A tryptophan near the end of the target chain was the most distinctive residue of the site, forming a largely hydrophobic patch with a tyrosine, a leucine and two threonines. The target was a sequence from Streptococcus beta-phosphoglucomutase, and the binder was an 80-residue minibinder. All structures and effects described here were predicted by a model rather than measured, and real binding may differ.

Target sequence: MKGFLFDLDGVIADTASYHFAAWQKLVASHFQKSLPNKLEEATKGVSREDSLKVILNYLNISVTEDEFQKLLDEKISYTLLLWRD

Starting binder: DEVLRRQEAGSGQFTHTLIIFDRNGKLAARYVIEDKNKPEPFIREIDFSDFPAKNLSADDQRRFKRKLRRFVFLAQAEVQ

The predicted pose of the binder on its target:
């Protein structure tokens, strides 16, 4: 007997644009700087931690470990806000 | 628990696995993100107790898919 089949199109969608837009908002809000679109490929398919390292290095910004963790958490918040937009 | 559907996708250093299963007559999901550079997978599970595992109306299927997309997105946001 056939089980019920679910249409899962778009459930594991490529969300790279959401994640990069969240980084752009974080950088604008926290550092009053613009993160250029060319960096999207450097963060695509990359962990939050490694992406933030790439971004801070590009911007030539140093932060403490506590600030680093707060930025990681804030990025999650921006990502969730963009979904609801 | 009976697996009803499994879907995998790759994205950069990650492999994503979504599993939909029947837990005591209701829908449930598990989402697994494996990072090629890390030993431990990221795993989240959720029960969808408002949704029977069988005989969903078209409207219930749409509602379930919407909730499932949000669950997956929240899990991805923690990792990416």
């Amino acid at each position: 007997m056939k089980g019920f089949l679910f249409d899962l199109d778009g459930v594991i969608a490529d969300t790279a644009s959401y994640h990069f837009a969240a980084w752009q908002k974080l950088v604008a809000s926290h550092f009053q700087k613009s993160l250029p679109n060319k960096l999207e490929e450097a963060t695509k398919g990359v962990s939050r931690e490694d992406s933030l390292k790439v971004i801070l290095n590009y911007l030539n910004i140093s932060v403490t470990e506590d600030e680093f963790q707060k930025l990681l958490d804030e990025k999650i918040s921006y990502t969730l806000l963009l979904w609801r937009d | 628990d009976e697996v009803l559907r499994r879907q995998e996708a790759g994205s950069g250093q990650f492999t994503h696995t979504l599993i939909i299963f029947d837990r005591n007559g209701k829908l449930a999901a598990r989402y697994v993100i494996e990072d090629k550079n890390k030993p431990e997978p990221f795993i989240r599970e959720i029960d969808f107790s408002d949704f029977p595992a069988k005989n969903l109306s078209a409207d219930d299927q749409r509602r379930f898919k919407r909730k499932l997309r949000r669950f997956v997105f929240l899990a991805q946001a923690e990792v990416q």

The binder's helix placed Phe73 against target Trp83 and its neighbours, while its strands covered target Phe6, Leu8, Val11 and Ile12. Each variant was made from, and compared with, the best binder so far, called the template. Residues below belong to the binder unless assigned to the target.

Variant 1 carried p.Arg5Lys/p.Leu56Asn/p.Phe73Trp. Arg5 had hydrogen-bonded to the backbone of target Phe6, Leu56 had grazed target Phe4 and Phe6, and Phe73 had contacted target Thr15, Tyr18, Thr79, Leu80 and Trp83. Predicted binding was essentially unchanged, and the template was kept. Lys5 lost the hydrogen bond and Asn56 made no lasting contact. Trp73 exchanged contact with target Leu80 for a bond to the backbone of target Thr79, so gains and losses may have cancelled.

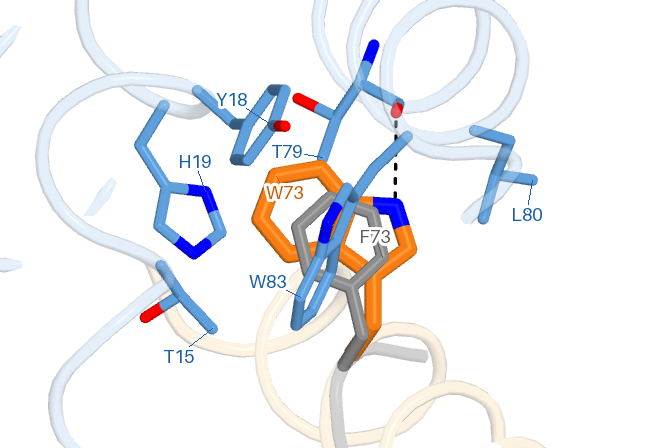
The p.Phe73Trp mutation, with the old side chain in gray, the new in orange, and target residues including Tyr18, Thr79 and Trp83 in blue. These views use one predicted model apiece and draw its polar contacts as dashes; the discussion ignores those that don't recur across predictions.

Variant 2, p.Phe73Ile, replaced only the ring lying in that patch. Again predicted binding was about the same, and the mutation was not adopted. Ile73 reached the same target residues except Leu80, suggesting that a branched aliphatic side chain could serve here in place of an aromatic one.

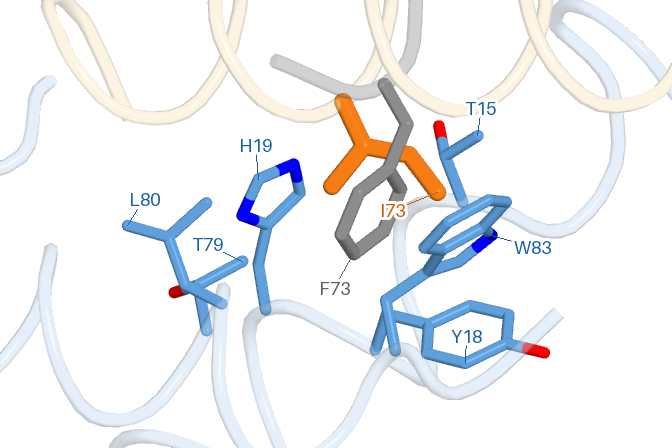
The p.Phe73Ile mutation beside target Thr15, Tyr18, Thr79, Leu80 and Trp83.

Variant 3 combined p.Phe14Leu/p.Leu56Pro/p.Arg69Lys. Phe14 had rested on the target's Gly45–Ser47 loop, Leu56 had lain at the interface edge, and Arg69 had touched target Val11 and Trp83. Predicted binding improved, making this the template. Lys69 formed a salt bridge with target Asp14, while Pro56 had no stable partner. Leu14 kept target Gly45 and Val46, and Gln13 switched its hydrogen bonding from target Gly45 to Ser47. The new polar contacts may have helped, although no mutation was tested alone.

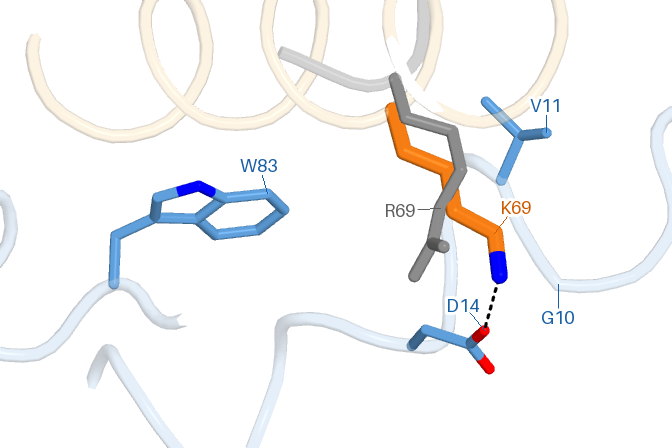
The p.Arg69Lys mutation with target Val11, Asp14 and Trp83.

In variant 4, p.Arg5Leu/p.Arg70Ile/p.Glu78Asp, the replaced residues had respectively bonded to the backbone of target Phe6, leaned on target Trp83, and made a main-chain hydrogen bond to target Arg48. Predicted binding was greatly reduced. Leu5 still touched target Leu8 and Ile70 still touched target Trp83, but both hydrogen bonds disappeared. Since variant 1 had tolerated losing the bond at position 5, that loss alone seemed an insufficient explanation.

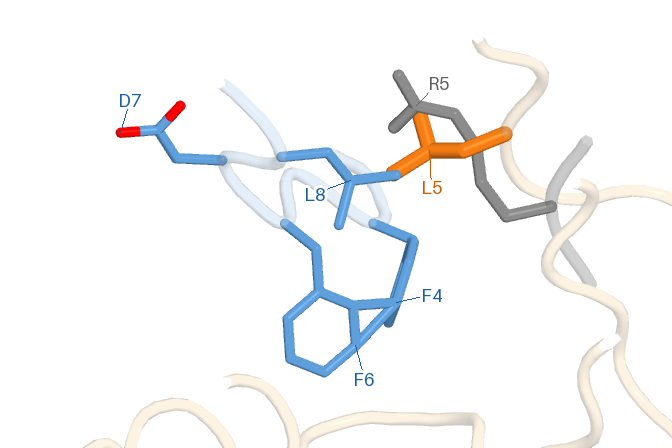
The p.Arg5Leu mutation near target Phe4, Phe6, Asp7 and Leu8.

Variant 5 introduced p.Leu4Phe/p.Leu14Phe/p.Val72Thr. Leu4 had lacked a regular partner, Leu14 had covered target Gly45 and Val46, and Val72 had met target Val11. The result was a large reduction in predicted binding, and the binder could not be placed reliably. Phe14 had been accommodated in the starting design, so a polar threonine on the hydrophobic helix face or extra bulk at position 4 seemed likelier causes.

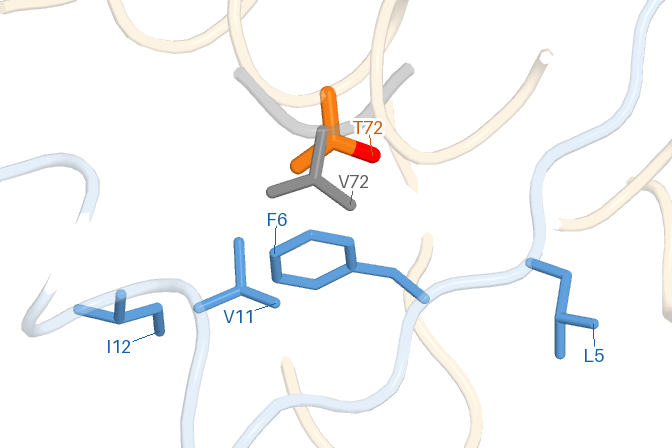
The p.Val72Thr mutation with target Leu5, Phe6, Val11 and Ile12.

Variant 6, p.Leu14Lys/p.Asp35Glu/p.Phe73Tyr, altered the leucine on the target's Gly45 loop, an aspartate grazing target Ser47, and the ring beside target Trp83. Predicted binding was sharply reduced. Lys14 retained only target Gly45, Glu35 made no consistent contact, and Gln13 lost its bonds to target Ser47. Tyr73 bonded to the backbone of target Thr79 much as the tolerated tryptophan had, which pointed tentatively to the disturbed loop contacts.

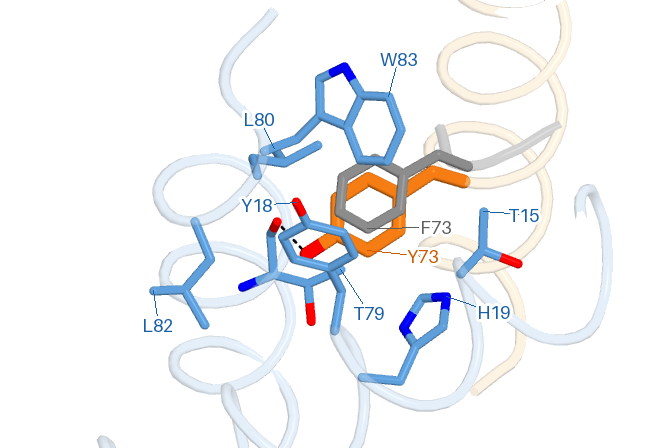
The p.Phe73Tyr mutation among target Thr15, Tyr18, His19, Thr79 and Trp83.

Variant 7, p.Ser11Asp, changed a serine with no persistent target contact. This reduced predicted binding. Asp11 only brushed target Gly45, and Gln13 lost its bond to the backbone of target Ser47. A charge without a partner may have unsettled the neighbouring contacts.

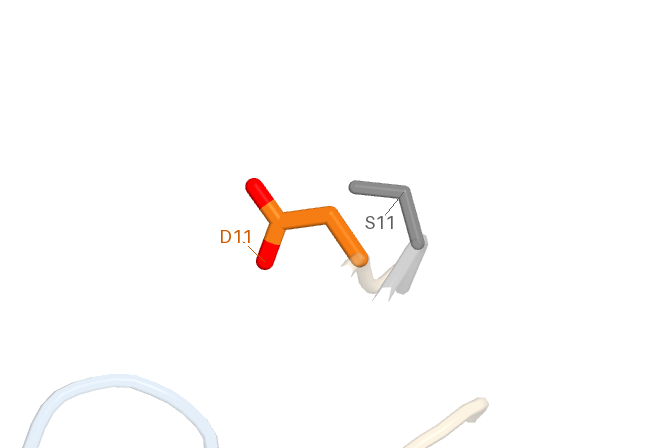
The p.Ser11Asp mutation, with no target residue near enough to be drawn.

Variant 8 carried p.Gly10Lys/p.Lys54Tyr/p.Leu74Ile. Of the old residues, only Leu74 had reached the target, lightly touching its Leu80. Predicted binding was improved, and this variant became the template. Ile74 sat more firmly against target Leu80, whereas Lys10 and Tyr54 stayed out of regular contact. Gln13 regained its backbone bond with target Gly45, and Leu18 its contact with target Ile12. Closer hydrophobic packing plausibly contributed, though indirect effects of the other two mutations could not be excluded.

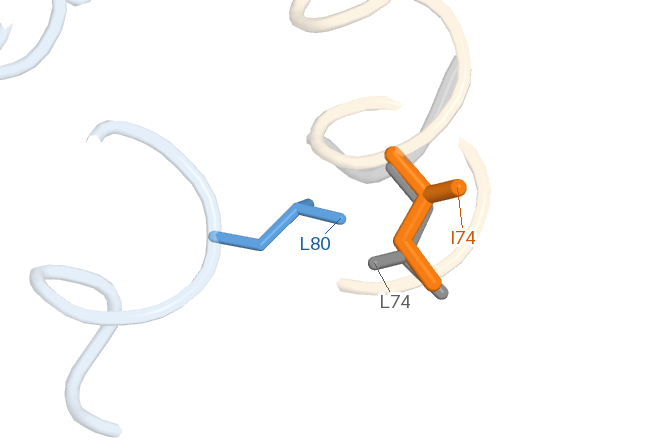
The p.Leu74Ile mutation next to target Leu80.

Variant 9, p.Arg66Ile/p.Lys69Leu/p.Ala77Leu, made the helix more hydrophobic. Arg66 had formed a salt bridge with target Asp85, Lys69 had touched target Val11 and Trp83, and Ala77 had fitted against target Thr79 and Leu80. Predicted binding was greatly reduced, with no dependable arrangement of the complex. Loss of positive charge or crowding at position 77 could have been responsible.

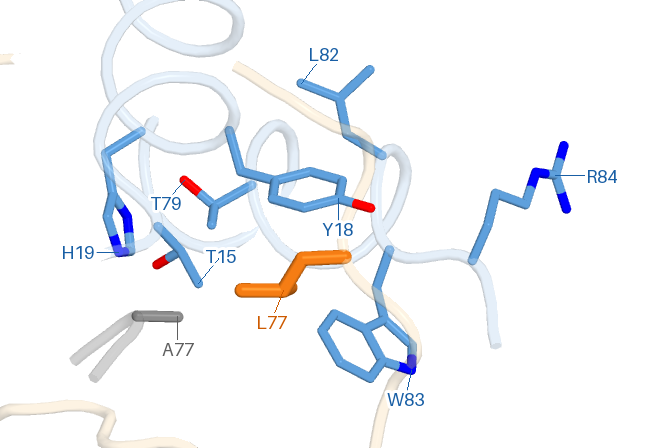
The p.Ala77Leu mutation overlaid on the template's pose, near target Tyr18, Thr79 and Trp83.

Variant 10 repeated p.Ser11Asp on the newer template, where Ser11 had skimmed target Lys44 and Gly45. This time predicted binding was effectively unchanged, and the template stood. Asp11 formed a salt bridge with target Lys44, which perhaps offset the cost seen in variant 7 without providing a net benefit.

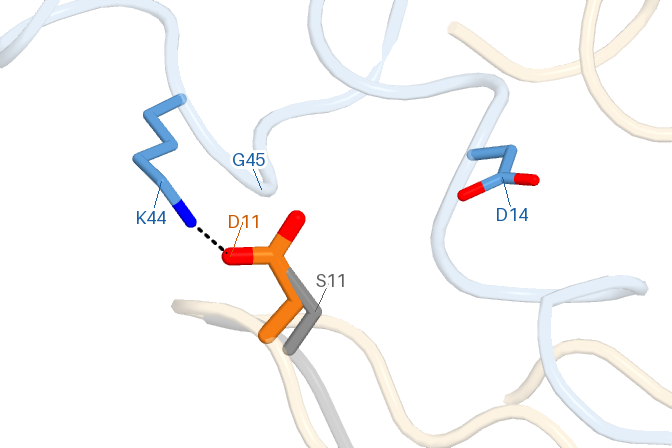
The p.Ser11Asp mutation with target Asp14, Lys44 and Gly45.

Variant 11 comprised p.Ala9Glu/p.Phe64Tyr/p.Gln80Asn. Ala9 had just reached target Ile12, Phe64 had contacted target Phe6, and Gln80 had engaged target His19 and Lys75. A large reduction in predicted binding followed. Tyr64 and Asn80 preserved their contacts, but Glu9 pressed against target Ile12, and the links from Asn37 and Lys38 to target Asp50 and Glu49 vanished. Those losses, or the cost of stripping water from polar groups at hydrophobic surfaces, may have explained the result.

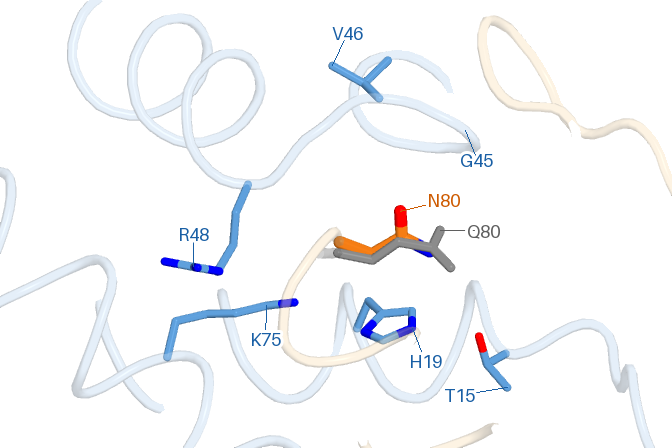
The p.Gln80Asn mutation near target His19, Arg48 and Lys75.

Variant 12, p.Gln76Ile, replaced a glutamine that had hydrogen-bonded to target Thr15 and the backbone of target Ile12. The single mutation improved predicted binding and was carried into the template. Ile76 lay against target Ile12 and His19, and the binder shifted, bringing Leu4 and Arg5 to target Met1 and Gln7 to the backbone of target Phe6. Nonpolar packing here, together with the rearrangement, apparently outweighed the lost bonds.

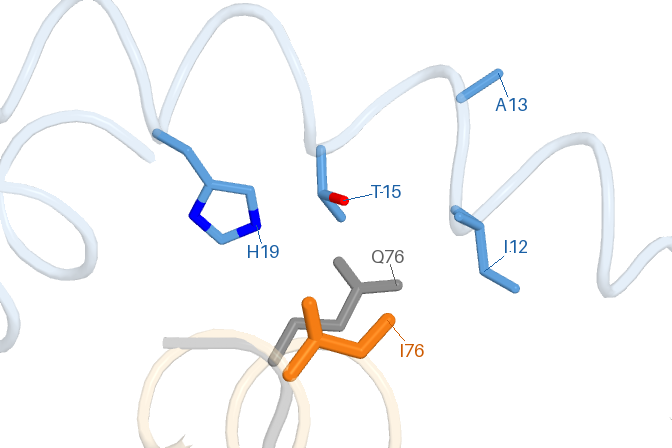
The p.Gln76Ile mutation beside target Ile12, Ala13, Thr15 and His19.

Variant 13, p.His16Val/p.Phe64Gly/p.Val79Ala, shrank residues that had contacted target Ile12, Phe4 and Arg48, respectively. Predicted binding was strongly reduced. Val16 touched target Leu8 and Ile12, and Ala79 kept the backbone bond with target Arg48, but Gly64 lost contact with the target. Removing that ring was a plausible cause, particularly as glycine also tends to destabilize helices.

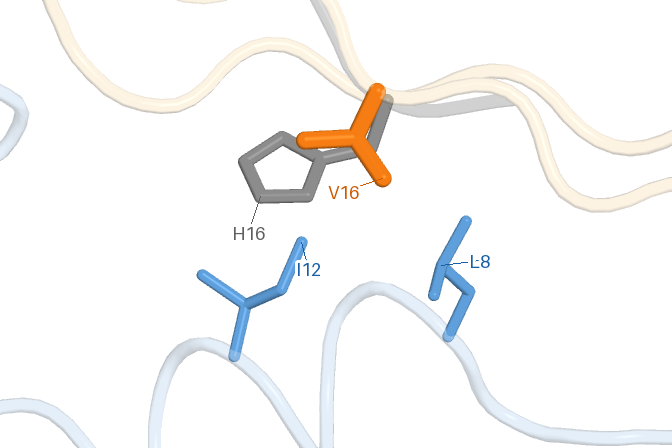
The p.His16Val mutation with target Leu8 and Ile12.

Variant 14 contained p.Arg5Lys/p.Tyr31Ile/p.Ile76Gln. Arg5 had bonded to the backbone of target Met1 and Phe4, Tyr31 had touched target Leu8, and Ile76 had spanned target Ile12 and His19. Together the mutations reduced predicted binding. The binder moved, Lys5 lay against target Phe4 and Leu8 without those bonds, Ile31 fell out of contact, and Gln76 made only glancing contacts. Reversal of the gain from variant 12 probably accounted for at least part of the effect.

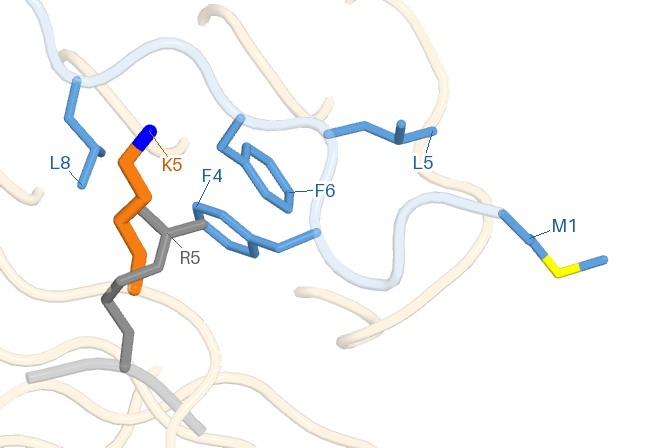
The p.Arg5Lys mutation near target Met1, Phe4, Phe6 and Leu8.

In variant 15, p.Gln13Met/p.Tyr31Arg/p.Ile76Leu, the old residues had supplied a backbone bond with target Gly45 and packing against target Leu8, Ile12 and His19. Predicted binding was reduced. Met13 preserved the backbone bond, but Arg31 scarcely reached target Leu8, and Leu76 met target Ile12 without His19. Phe73 also lost target Tyr18, so looser packing was a likely explanation.

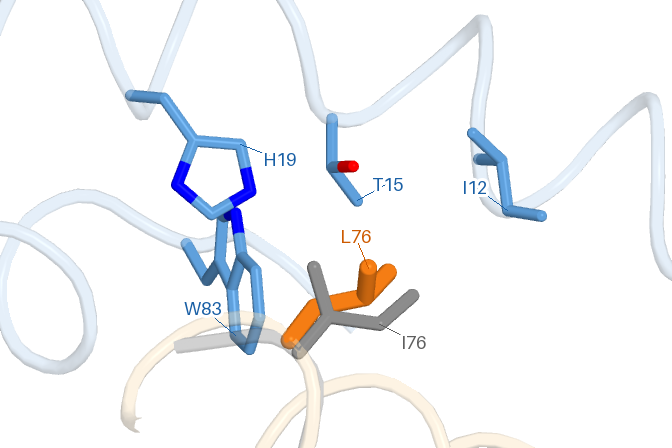
The p.Ile76Leu mutation with target Ile12, Thr15, His19 and Trp83.

Variant 16 brought together p.Tyr31Arg/p.Ile76Lys/p.Gln80Tyr. Tyr31 had rested on target Leu8, while Ile76 and Gln80 had shared target His19 and contacted target Ile12 and Lys75, respectively. Predicted binding was severely reduced, and no trustworthy complex emerged. Charges at two packing positions, or a bulky terminal ring, may have been incompatible with the site.

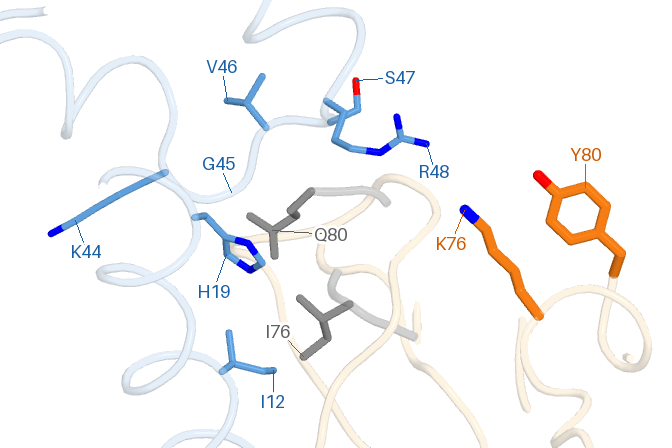
The p.Gln80Tyr/p.Ile76Lys mutations overlaid on the template's pose, with target Ile12, His19 and Lys44 to Arg48.

Variant 12 was the best design overall, with predicted binding greatly improved over the start. It had accumulated p.Gly10Lys/p.Phe14Leu/p.Lys54Tyr/p.Leu56Pro/p.Arg69Lys/p.Leu74Ile/p.Gln76Ile.

Final binder: DEVLRRQEAKSGQLTHTLIIFDRNGKLAARYVIEDKNKPEPFIREIDFSDFPAYNPSADDQRRFKRKLKRFVFIAIAEVQ

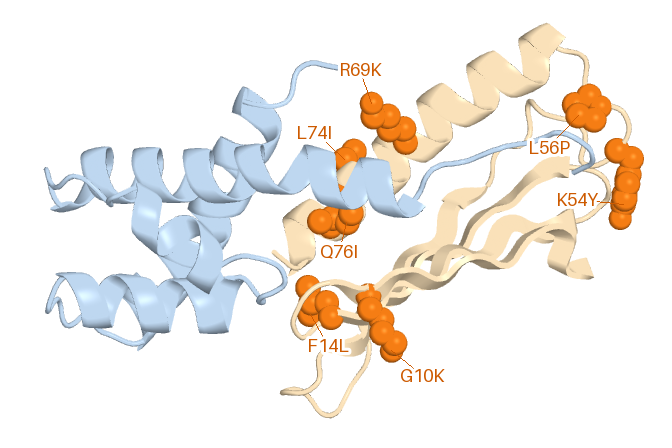
The final complex, with the target in pale blue, the binder in pale orange, and side chains that differ from the start as orange spheres.

Overall, the predictions favored a hydrophobic helix face bordered by polar contacts. Position 73 suited a sizeable hydrophobic side chain against target Tyr18 and Trp83, with phenylalanine, isoleucine and, in combination, tryptophan faring alike. Isoleucine at position 76, against target Ile12 and His19, was the only gain isolated to one mutation. Phe64, Leu68 and Val72 covered the target's Phe4 and Phe6, while His16 and Tyr31 met its Ile12 and Leu8.

Around this core, the favored design bonded Arg5 and Gln7 to the target's N-terminal backbone and used the main chain at positions 13, 78 and 79 to hold target Gly45 and Arg48. Leu14 lay on target Gly45, and Lys38 and Lys69 paired with target Glu49 and Asp85. Although the evidence came from combined mutations, the predictions argued against placing charged or polar groups at positions 9, 14, 31, 72 and 76, removing the ring at position 64, and replacing the helix's basic residues or Ala77 with bulky aliphatic side chains.